The target is an ATP-cone domain-containing protein from the Microgenomates group.

Target sequence: MNINVLKKGGSTEPFYKDKITRVITAAGLNPQESGTLSETINQWAQSQQDPIPTNQIRNKVLEELQKINPHVADVFIWYEKSKETASDTGPKDLNP

Starting nanobody (VHH), numbered sequentially along the chain: EVQLVESGGGLVQAGGSLRLSCVASGITISNAILAWYRQPPGNERDWVATIVKDRIQYADSVKGRFTVSRDNAKNTLYLQMNSLEPEDTATYYCWDLVRDIWGQGTLVTVSS

The two are predicted to dock like this:
Amino acid sequence: MNINVLKKGGSTEPFYKDKITRVITAAGLNPQESGTLSETINQWAQSQQDPIPTNQIRNKVLEELQKINPHVADVFIWYEKSKETASDTGPKDLNP
Amino acid sequence: EVQLVESGGGLVQAGGSLRLSCVASGITISNAILAWYRQPPGNERDWVATIVKDRIQYADSVKGRFTVSRDNAKNTLYLQMNSLEPEDTATYYCWDLVRDIWGQGTLVTVSS
């Protein structure tokens, strides 16, 4: 079942769990934890109203990271700030 | 247009060394969040290392053997690979996390 993400500009695109996995792994979460967390996010997303605002996905990822590894959560916060600077409404948010 | 181009791959004996380059255009790498990933033949892409500002993080499997560095004047990210093992055989990619842009990859083959 595919669910969509609502970007700030009003466009939508499909939700992709694999992008989340790549980002949180790069932020320092080991691959097993990354797979488990991204599946948690995927299951949560399927319970939400389609389309999901991008910021809700970001907030959910951060919430889960803080429970698992606060240092990785800090890197994720920095990643999010960099996205706002480089591409504030860009198509390259956490969701692919 | 943002592009990342990897180079420096090749065939090397176990125990040897290689340095990979990732040349960026359209972005300034000192401001980017960049990662090295690798894809062994027939397998998924595995994380190798990430550079975020002045922090570098490495996968456990490469710690102490691989080193990431930047040359801002050349807008180039490097991966120095030492003490190579056959298990390091893979296509190596650099990735801009924020822009979700990958290079084309460079193949590293480590023979025993």

Every structure here is computed, and every outcome is a prediction model's own scoring of the modelled interface; nothing was measured.

## Trial 1: L97->M

The L97->M mutant scores above the parent and becomes the new parent. L97 sits in CDR3, where its side chain packs against A26 and Y79 of the target. M97 keeps the Y79 contact but no longer packs firmly on A26. The gain is therefore not explained by added contacts. What can be said is that methionine, also nonpolar and of similar size, still suits the ring of the target's Y79.

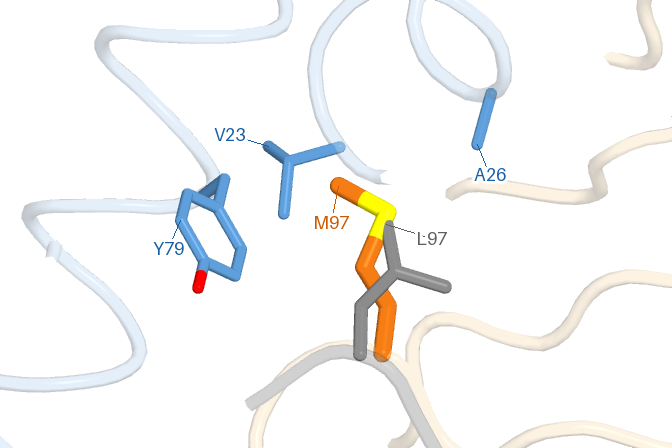
Close-up of L97->M beside the target's V23, A26 and Y79, with the old side chain in gray, the new one in orange and target residues in blue. Throughout, dashed lines are the polar contacts of just the one model drawn; the description keeps to bonds found in a majority of the models.

## Trial 2: D100->Q

D100->Q ranks worse than the parent, which stays in place. In the parent, D100 of CDR3 forms salt bridges with two basic target residues, K19 and R22. The mutant's interface is not modelled with confidence, so contacts for Q100 cannot be described. Glutamine is polar but uncharged, and the likely cost is the loss of those charge pairs.

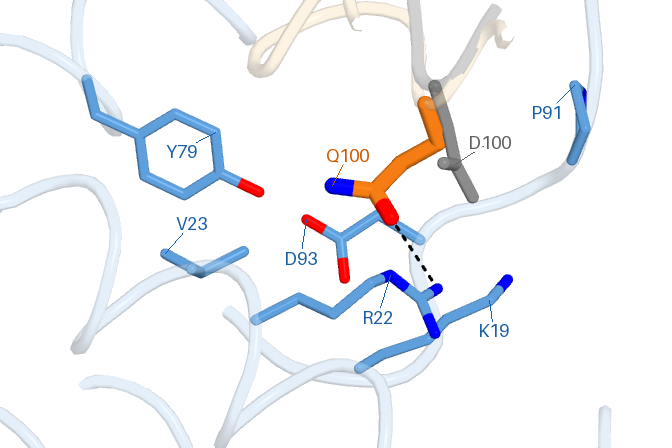
Close-up of D100->Q, with the target's K19, R22, V23, Y79, P91 and D93 drawn.

## Trial 3: I33->V/V98->L/R99->D

This triple mutant scores far below the parent, which is kept. I33, in CDR1, packs on the target's W78 and Y79; V98, in CDR3, packs on Y79, S82 and K83; its neighbor R99 has no lasting contact. No reliable placement is predicted for any of the three new side chains. R99->D reverses a charge while the other two mutations only resize nonpolar groups, but the trial cannot tell which one does the damage.

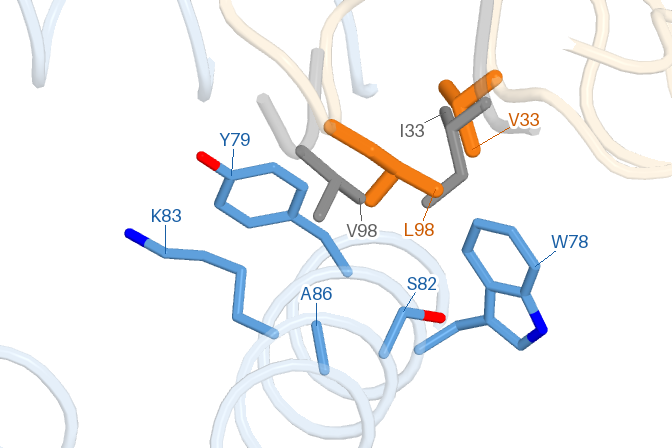
Close-up of V98->L and I33->V near the target's W78, Y79, S82, K83 and A86.

## Trial 4: Q57->V/M97->I/V98->K

The combined mutant ranks far worse, and the parent remains. Q57, in CDR2, only grazes the target's A26, A27 and G28, whereas M97 packs on Y79 and V98 on Y79, S82 and K83. The model does not settle on a dependable interface for the mutant. One plausible factor is that V98->K brings a positive charge towards the target's own K83, though the other two mutations may contribute.

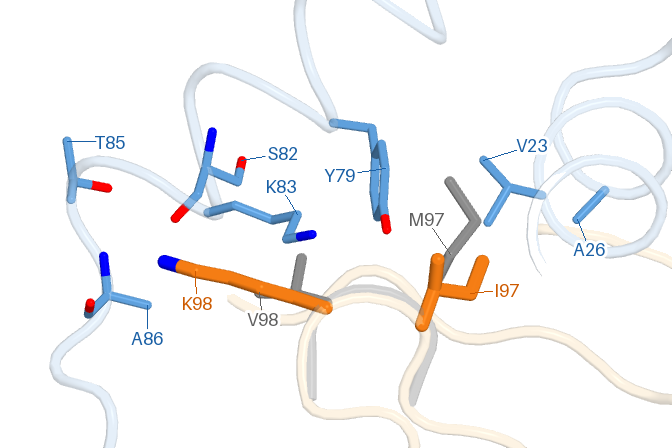
Close-up of V98->K and M97->I laid onto the earlier design's pose, with the target's V23, A26, Y79, S82, K83, T85 and A86.

## Trial 5: R55->Y/Q57->F/V98->M

With these three mutations the score falls far below that of the parent, which carries on. R55 and Q57, both in CDR2, make only marginal contacts: R55 with the target's H71 and V75, Q57 with A26, A27 and G28. V98 is the one with firm packing, on Y79, S82 and K83. The mutant's contacts are not confidently predicted. All three new side chains are bulkier or differently shaped, so crowding is possible, but no single mutation can be blamed.

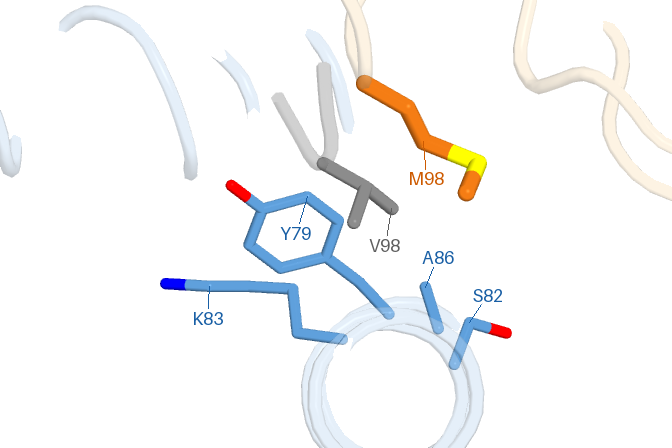
Close-up of V98->M near the target's Y79, S82, K83 and A86.

## Trial 6: T50->V

T50->V ranks far worse than the parent, so threonine stays. T50, in CDR2, uses its side chain to hydrogen-bond to the backbone of the target's A26, and it also packs on that residue. Valine is close to threonine in size but has no hydroxyl group. The mutant has no trustworthy modelled interface, and the missing hydrogen bond is the probable reason.

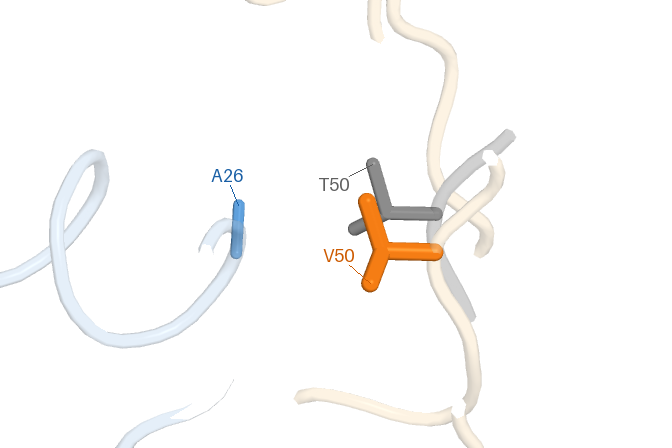
Close-up of T50->V beside the target's A26.

## Trial 7: R99->I

The R99->I mutant scores below the parent and is set aside. R99 has no lasting contact with the target, and neither does I99, so the contacts do not explain the drop. Isoleucine does remove a positive charge from CDR3, which may matter indirectly.

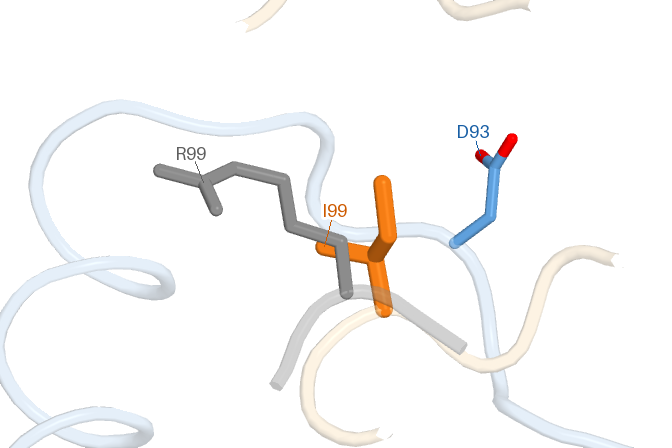
Close-up of R99->I, with the target's D93 drawn.

## Trial 8: R55->Y/W95->F/I101->R

This mutant ranks far worse, leaving the parent unchanged. W95, in CDR3, packs on R22 and V23 of the target; R55 only brushes H71 and V75; I101 has no stable contact. None of the replacements can be placed with confidence. Phenylalanine is aromatic but smaller than tryptophan, so it may cover R22 and V23 less well, and I101->R adds a charge close by in sequence. The trial does not separate these effects.

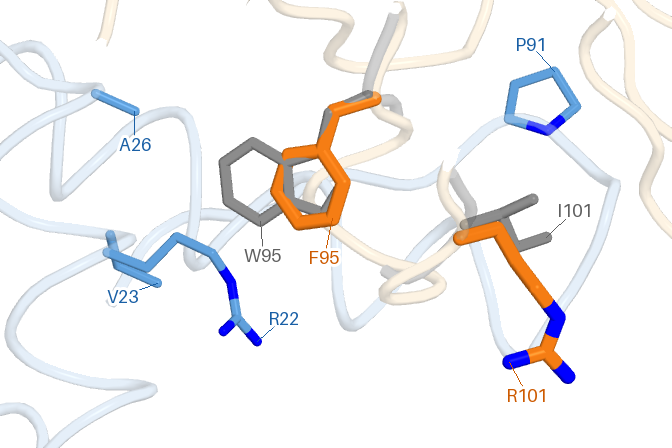
Close-up of W95->F and I101->R near the target's R22, V23, A26 and P91.

## Trial 9: I33->L/R55->Y/D100->V

Again the score lands far below the parent's, and the parent is retained. I33 packs on the target's W78 and Y79, R55 touches H71 and V75 lightly, and D100 holds salt bridges with K19 and R22. The mutant's interface is left unresolved. D100->V removes the negative charge facing two basic residues, a likely contributor, although the other two mutations cannot be cleared.

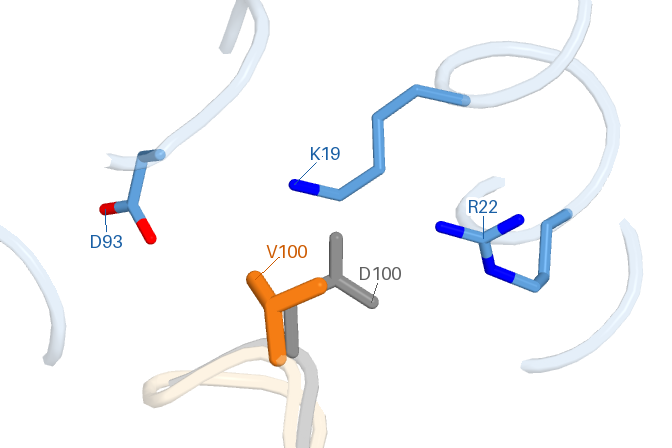
Close-up of D100->V laid onto the earlier design's pose, with the target's K19, R22 and D93.

## Trial 10: R99->P

R99->P ranks far worse, and R99 is kept. Since R99 makes no steady contact in the parent, the fall cannot be traced to a lost one, and the mutant's own contacts are not reliably modelled. Proline, like isoleucine, lacks arginine's positive charge, which may be part of the cause.

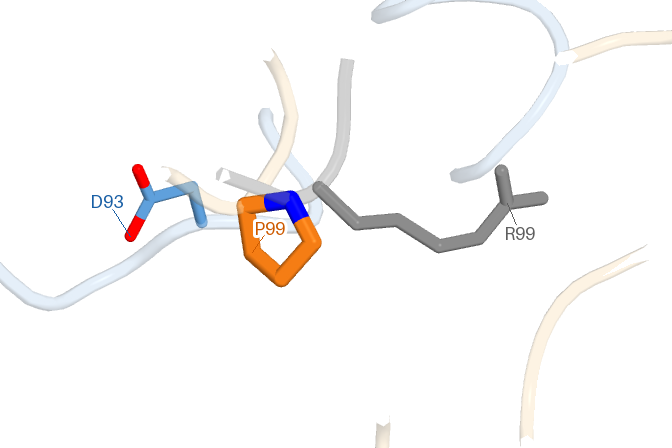
Close-up of R99->P, with the target's D93 drawn.

## Trial 11: K53->R/Q57->E/M97->L

The mutant scores far below the parent, which goes forward as it was. K53, in CDR2, packs on the target's W78; Q57 skirts A26, A27 and G28; M97 packs on Y79. No firm set of contacts emerges for the mutant. K53->R keeps its charge and M97->L restores the starting residue, so Q57->E, which puts a negative charge beside nonpolar alanines, is a reasonable suspect but not an isolated one.

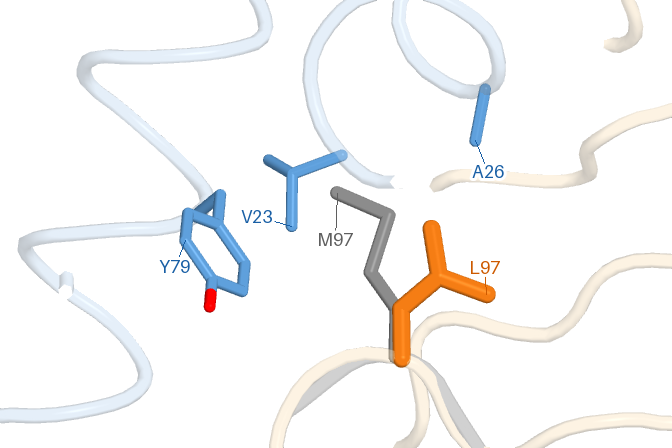
Close-up of M97->L laid onto the earlier design's pose, with the target's V23, A26 and Y79.

## Trial 12: Q57->L

Q57->L scores far above the parent and replaces it. Where Q57 only skims the target's A26, A27 and G28, L57 packs firmly on A27. Elsewhere, the binder's M97 now packs on A26 as well. A nonpolar side chain probably suits this alanine-lined patch better than glutamine's polar amide.

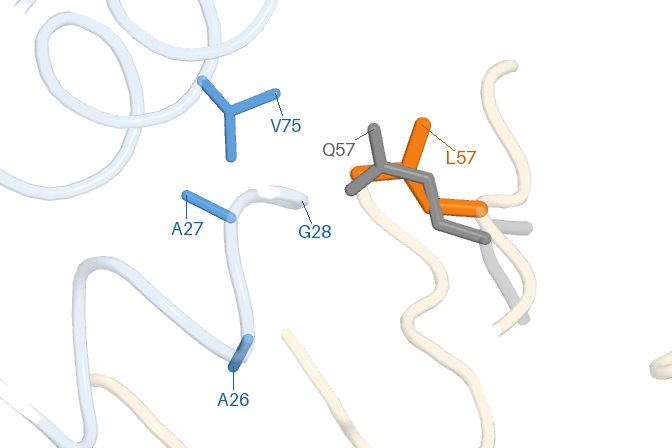
Close-up of Q57->L near the target's A26, A27, G28 and V75.

## Trial 13: M97->D

M97->D ranks far worse, so the parent holds. In this parent, M97 packs on V23, A26 and Y79 of the target. Aspartate is smaller and negatively charged, a poor match for such a largely nonpolar pocket, and this probably accounts for the loss. The model offers no dependable contacts for D97.

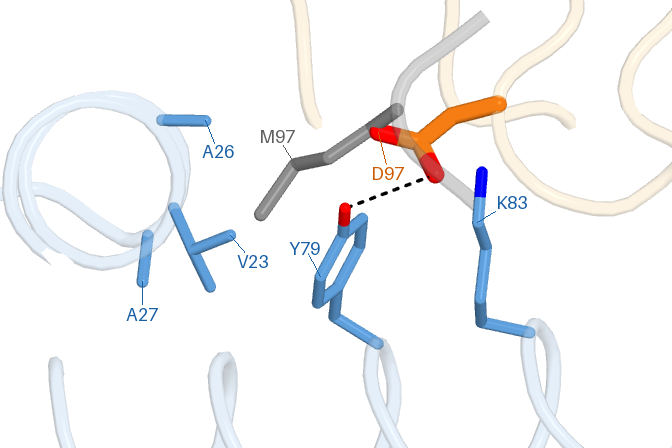
Close-up of M97->D, with the target's V23, A26, A27, Y79 and K83.

## Trial 14: L57->Y

The L57->Y mutant scores far below the parent, and leucine remains. L57 packs on the target's A27; Y57 loses that contact and has only a marginal one with V75. Tyrosine is larger and carries a polar hydroxyl group, so it probably fits poorly where the compact leucine sits well.

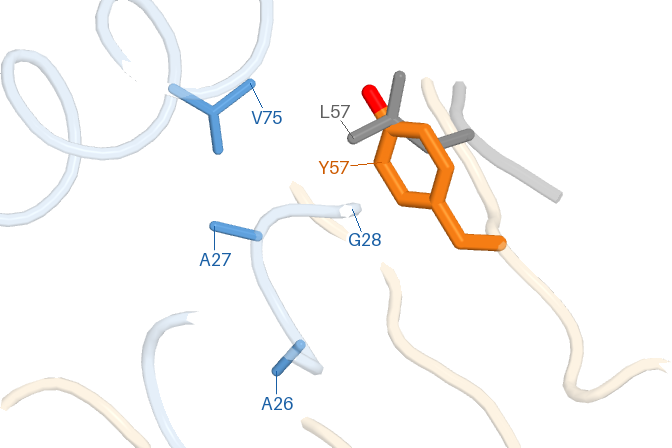
Close-up of L57->Y near the target's A26, A27, G28 and V75.

## Trial 15: T50->R

T50->R ranks far worse, and the parent is unchanged. T50's side chain hydrogen-bonds to the backbone of the target's A26. No confident contacts are predicted for R50. Arginine can also hydrogen-bond, but it is much longer and charged, so size is the likelier obstacle at this close contact.

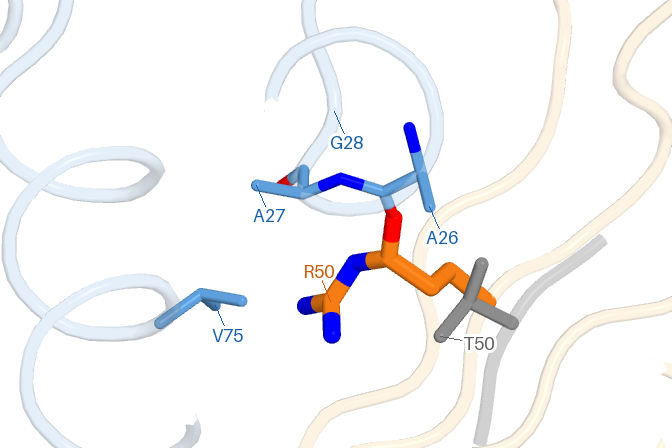
Close-up of T50->R, with the target's A26, A27, G28 and V75.

## Trial 16: R55->L/W95->Q/R99->F

This combination scores far below the parent, which stays. R55 lies loosely against the target's H71, D74 and V75, W95 packs on R22 and V23, and R99 just reaches P91. The mutant's side chains have no reliable modelled positions. W95->Q gives up a broad aromatic surface and the two arginine mutations each remove a positive charge; any of these could matter.

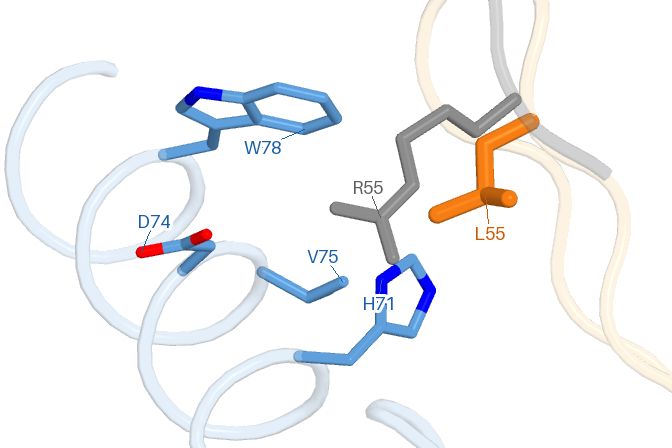
Close-up of R55->L near the target's H71, D74, V75 and W78.

## Trial 17: I33->M/V52->A/K53->R

The triple mutant ranks better than the parent and takes its place. M33 still packs on the target's W78 and Y79, and R53 still packs on W78. A52, smaller than V52, keeps W78 but gives up V75. Beyond the mutated positions, R55 now packs on W78 and hydrogen-bonds to the backbone of H71, and T50 packs on A26, while M97 loses V23. The smaller A52 may leave R55 more room, but the three mutations are not separated.

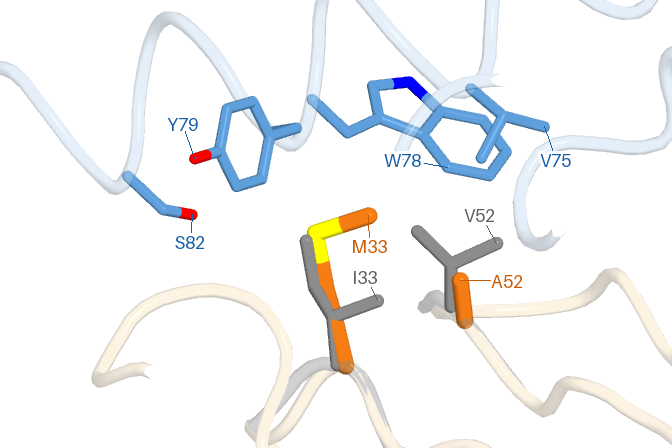
Close-up of I33->M and V52->A near the target's V75, W78, Y79 and S82.

## Trial 18: T50->W

T50->W scores far below the parent, so T50 survives. Its side chain both hydrogen-bonds to the backbone of the target's A26 and packs on that residue. The mutant's interface is not confidently predicted. Tryptophan is far bulkier than threonine and probably cannot be accommodated in the same close contact.

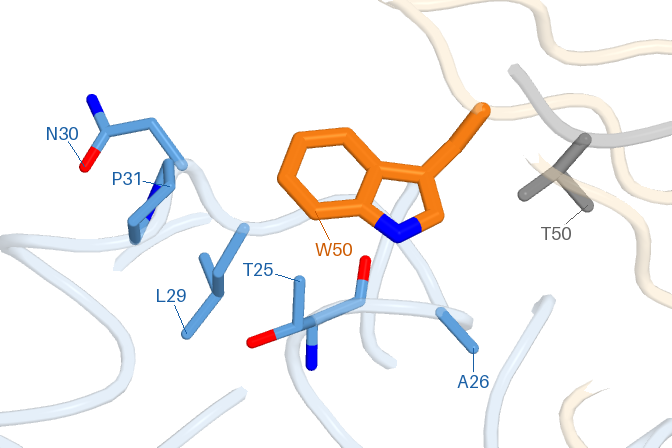
Close-up of T50->W, with the target's T25, A26, L29, N30 and P31.

## Trial 19: A35->L/L57->F/V98->T

This mutant ranks far worse, and the parent stands. A35, in CDR1, lightly touches the target's A26; L57 packs on A27; V98 packs on S82 and K83, and its backbone hydrogen-bonds to K83. The new side chains cannot be placed reliably. Two of them are larger and V98->T is more polar, so crowding is one possibility, with no single mutation identified.

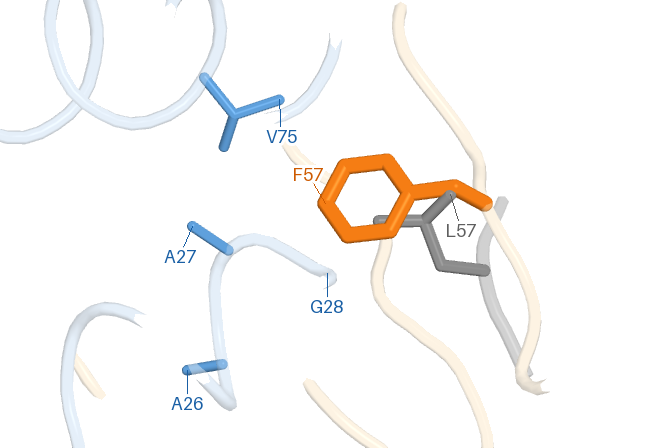
Close-up of L57->F near the target's A26, A27, G28 and V75.

## Final design

The best design overall is the mutant from trial 17, which carries I33->M, V52->A, K53->R, Q57->L and L97->M relative to the start. It scores far above the starting nanobody, and its interface is predicted with confidence.

Final nanobody: EVQLVESGGGLVQAGGSLRLSCVASGITISNAMLAWYRQPPGNERDWVATIARDRILYADSVKGRFTVSRDNAKNTLYLQMNSLEPEDTATYYCWDMVRDIWGQGTLVTVSS

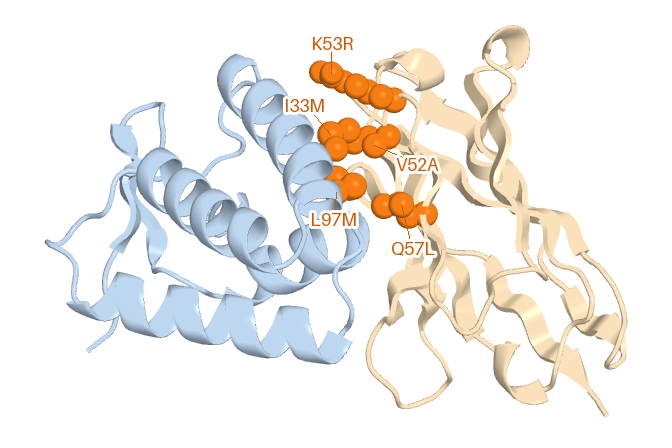
The whole final complex, target in pale blue and binder in pale orange, with the side chains that differ from the start shown as orange spheres.

## What this target wants from a binder

The predictions favor a small, hydroxyl-bearing side chain at position 50, against the target's A26: valine, arginine and tryptophan each fail there alone. Position 57 favors leucine over A27. Glutamine is weaker and tyrosine much worse, while valine, phenylalanine and glutamate appear only in failed combinations.

Position 97 wants a nonpolar side chain near A26 and Y79. Methionine scores above leucine, and aspartate is strongly disfavored. At position 100, a negative charge pairs with K19 and R22, and replacing it with neutral glutamine costs score.

W95 covers R22 and V23, and V98 lies against S82 and K83. Both look worth keeping, though they were changed only in combinations. M33, A52 and R53 all pack on W78 and work as a set, with R55 adding a salt bridge to D74 in the final model; their separate contributions are unknown. R99 is best left alone, even though its contacts do not show why.

The main things to avoid are a negative charge at position 97, bulk at position 50, and the loss of the negative charge at position 100.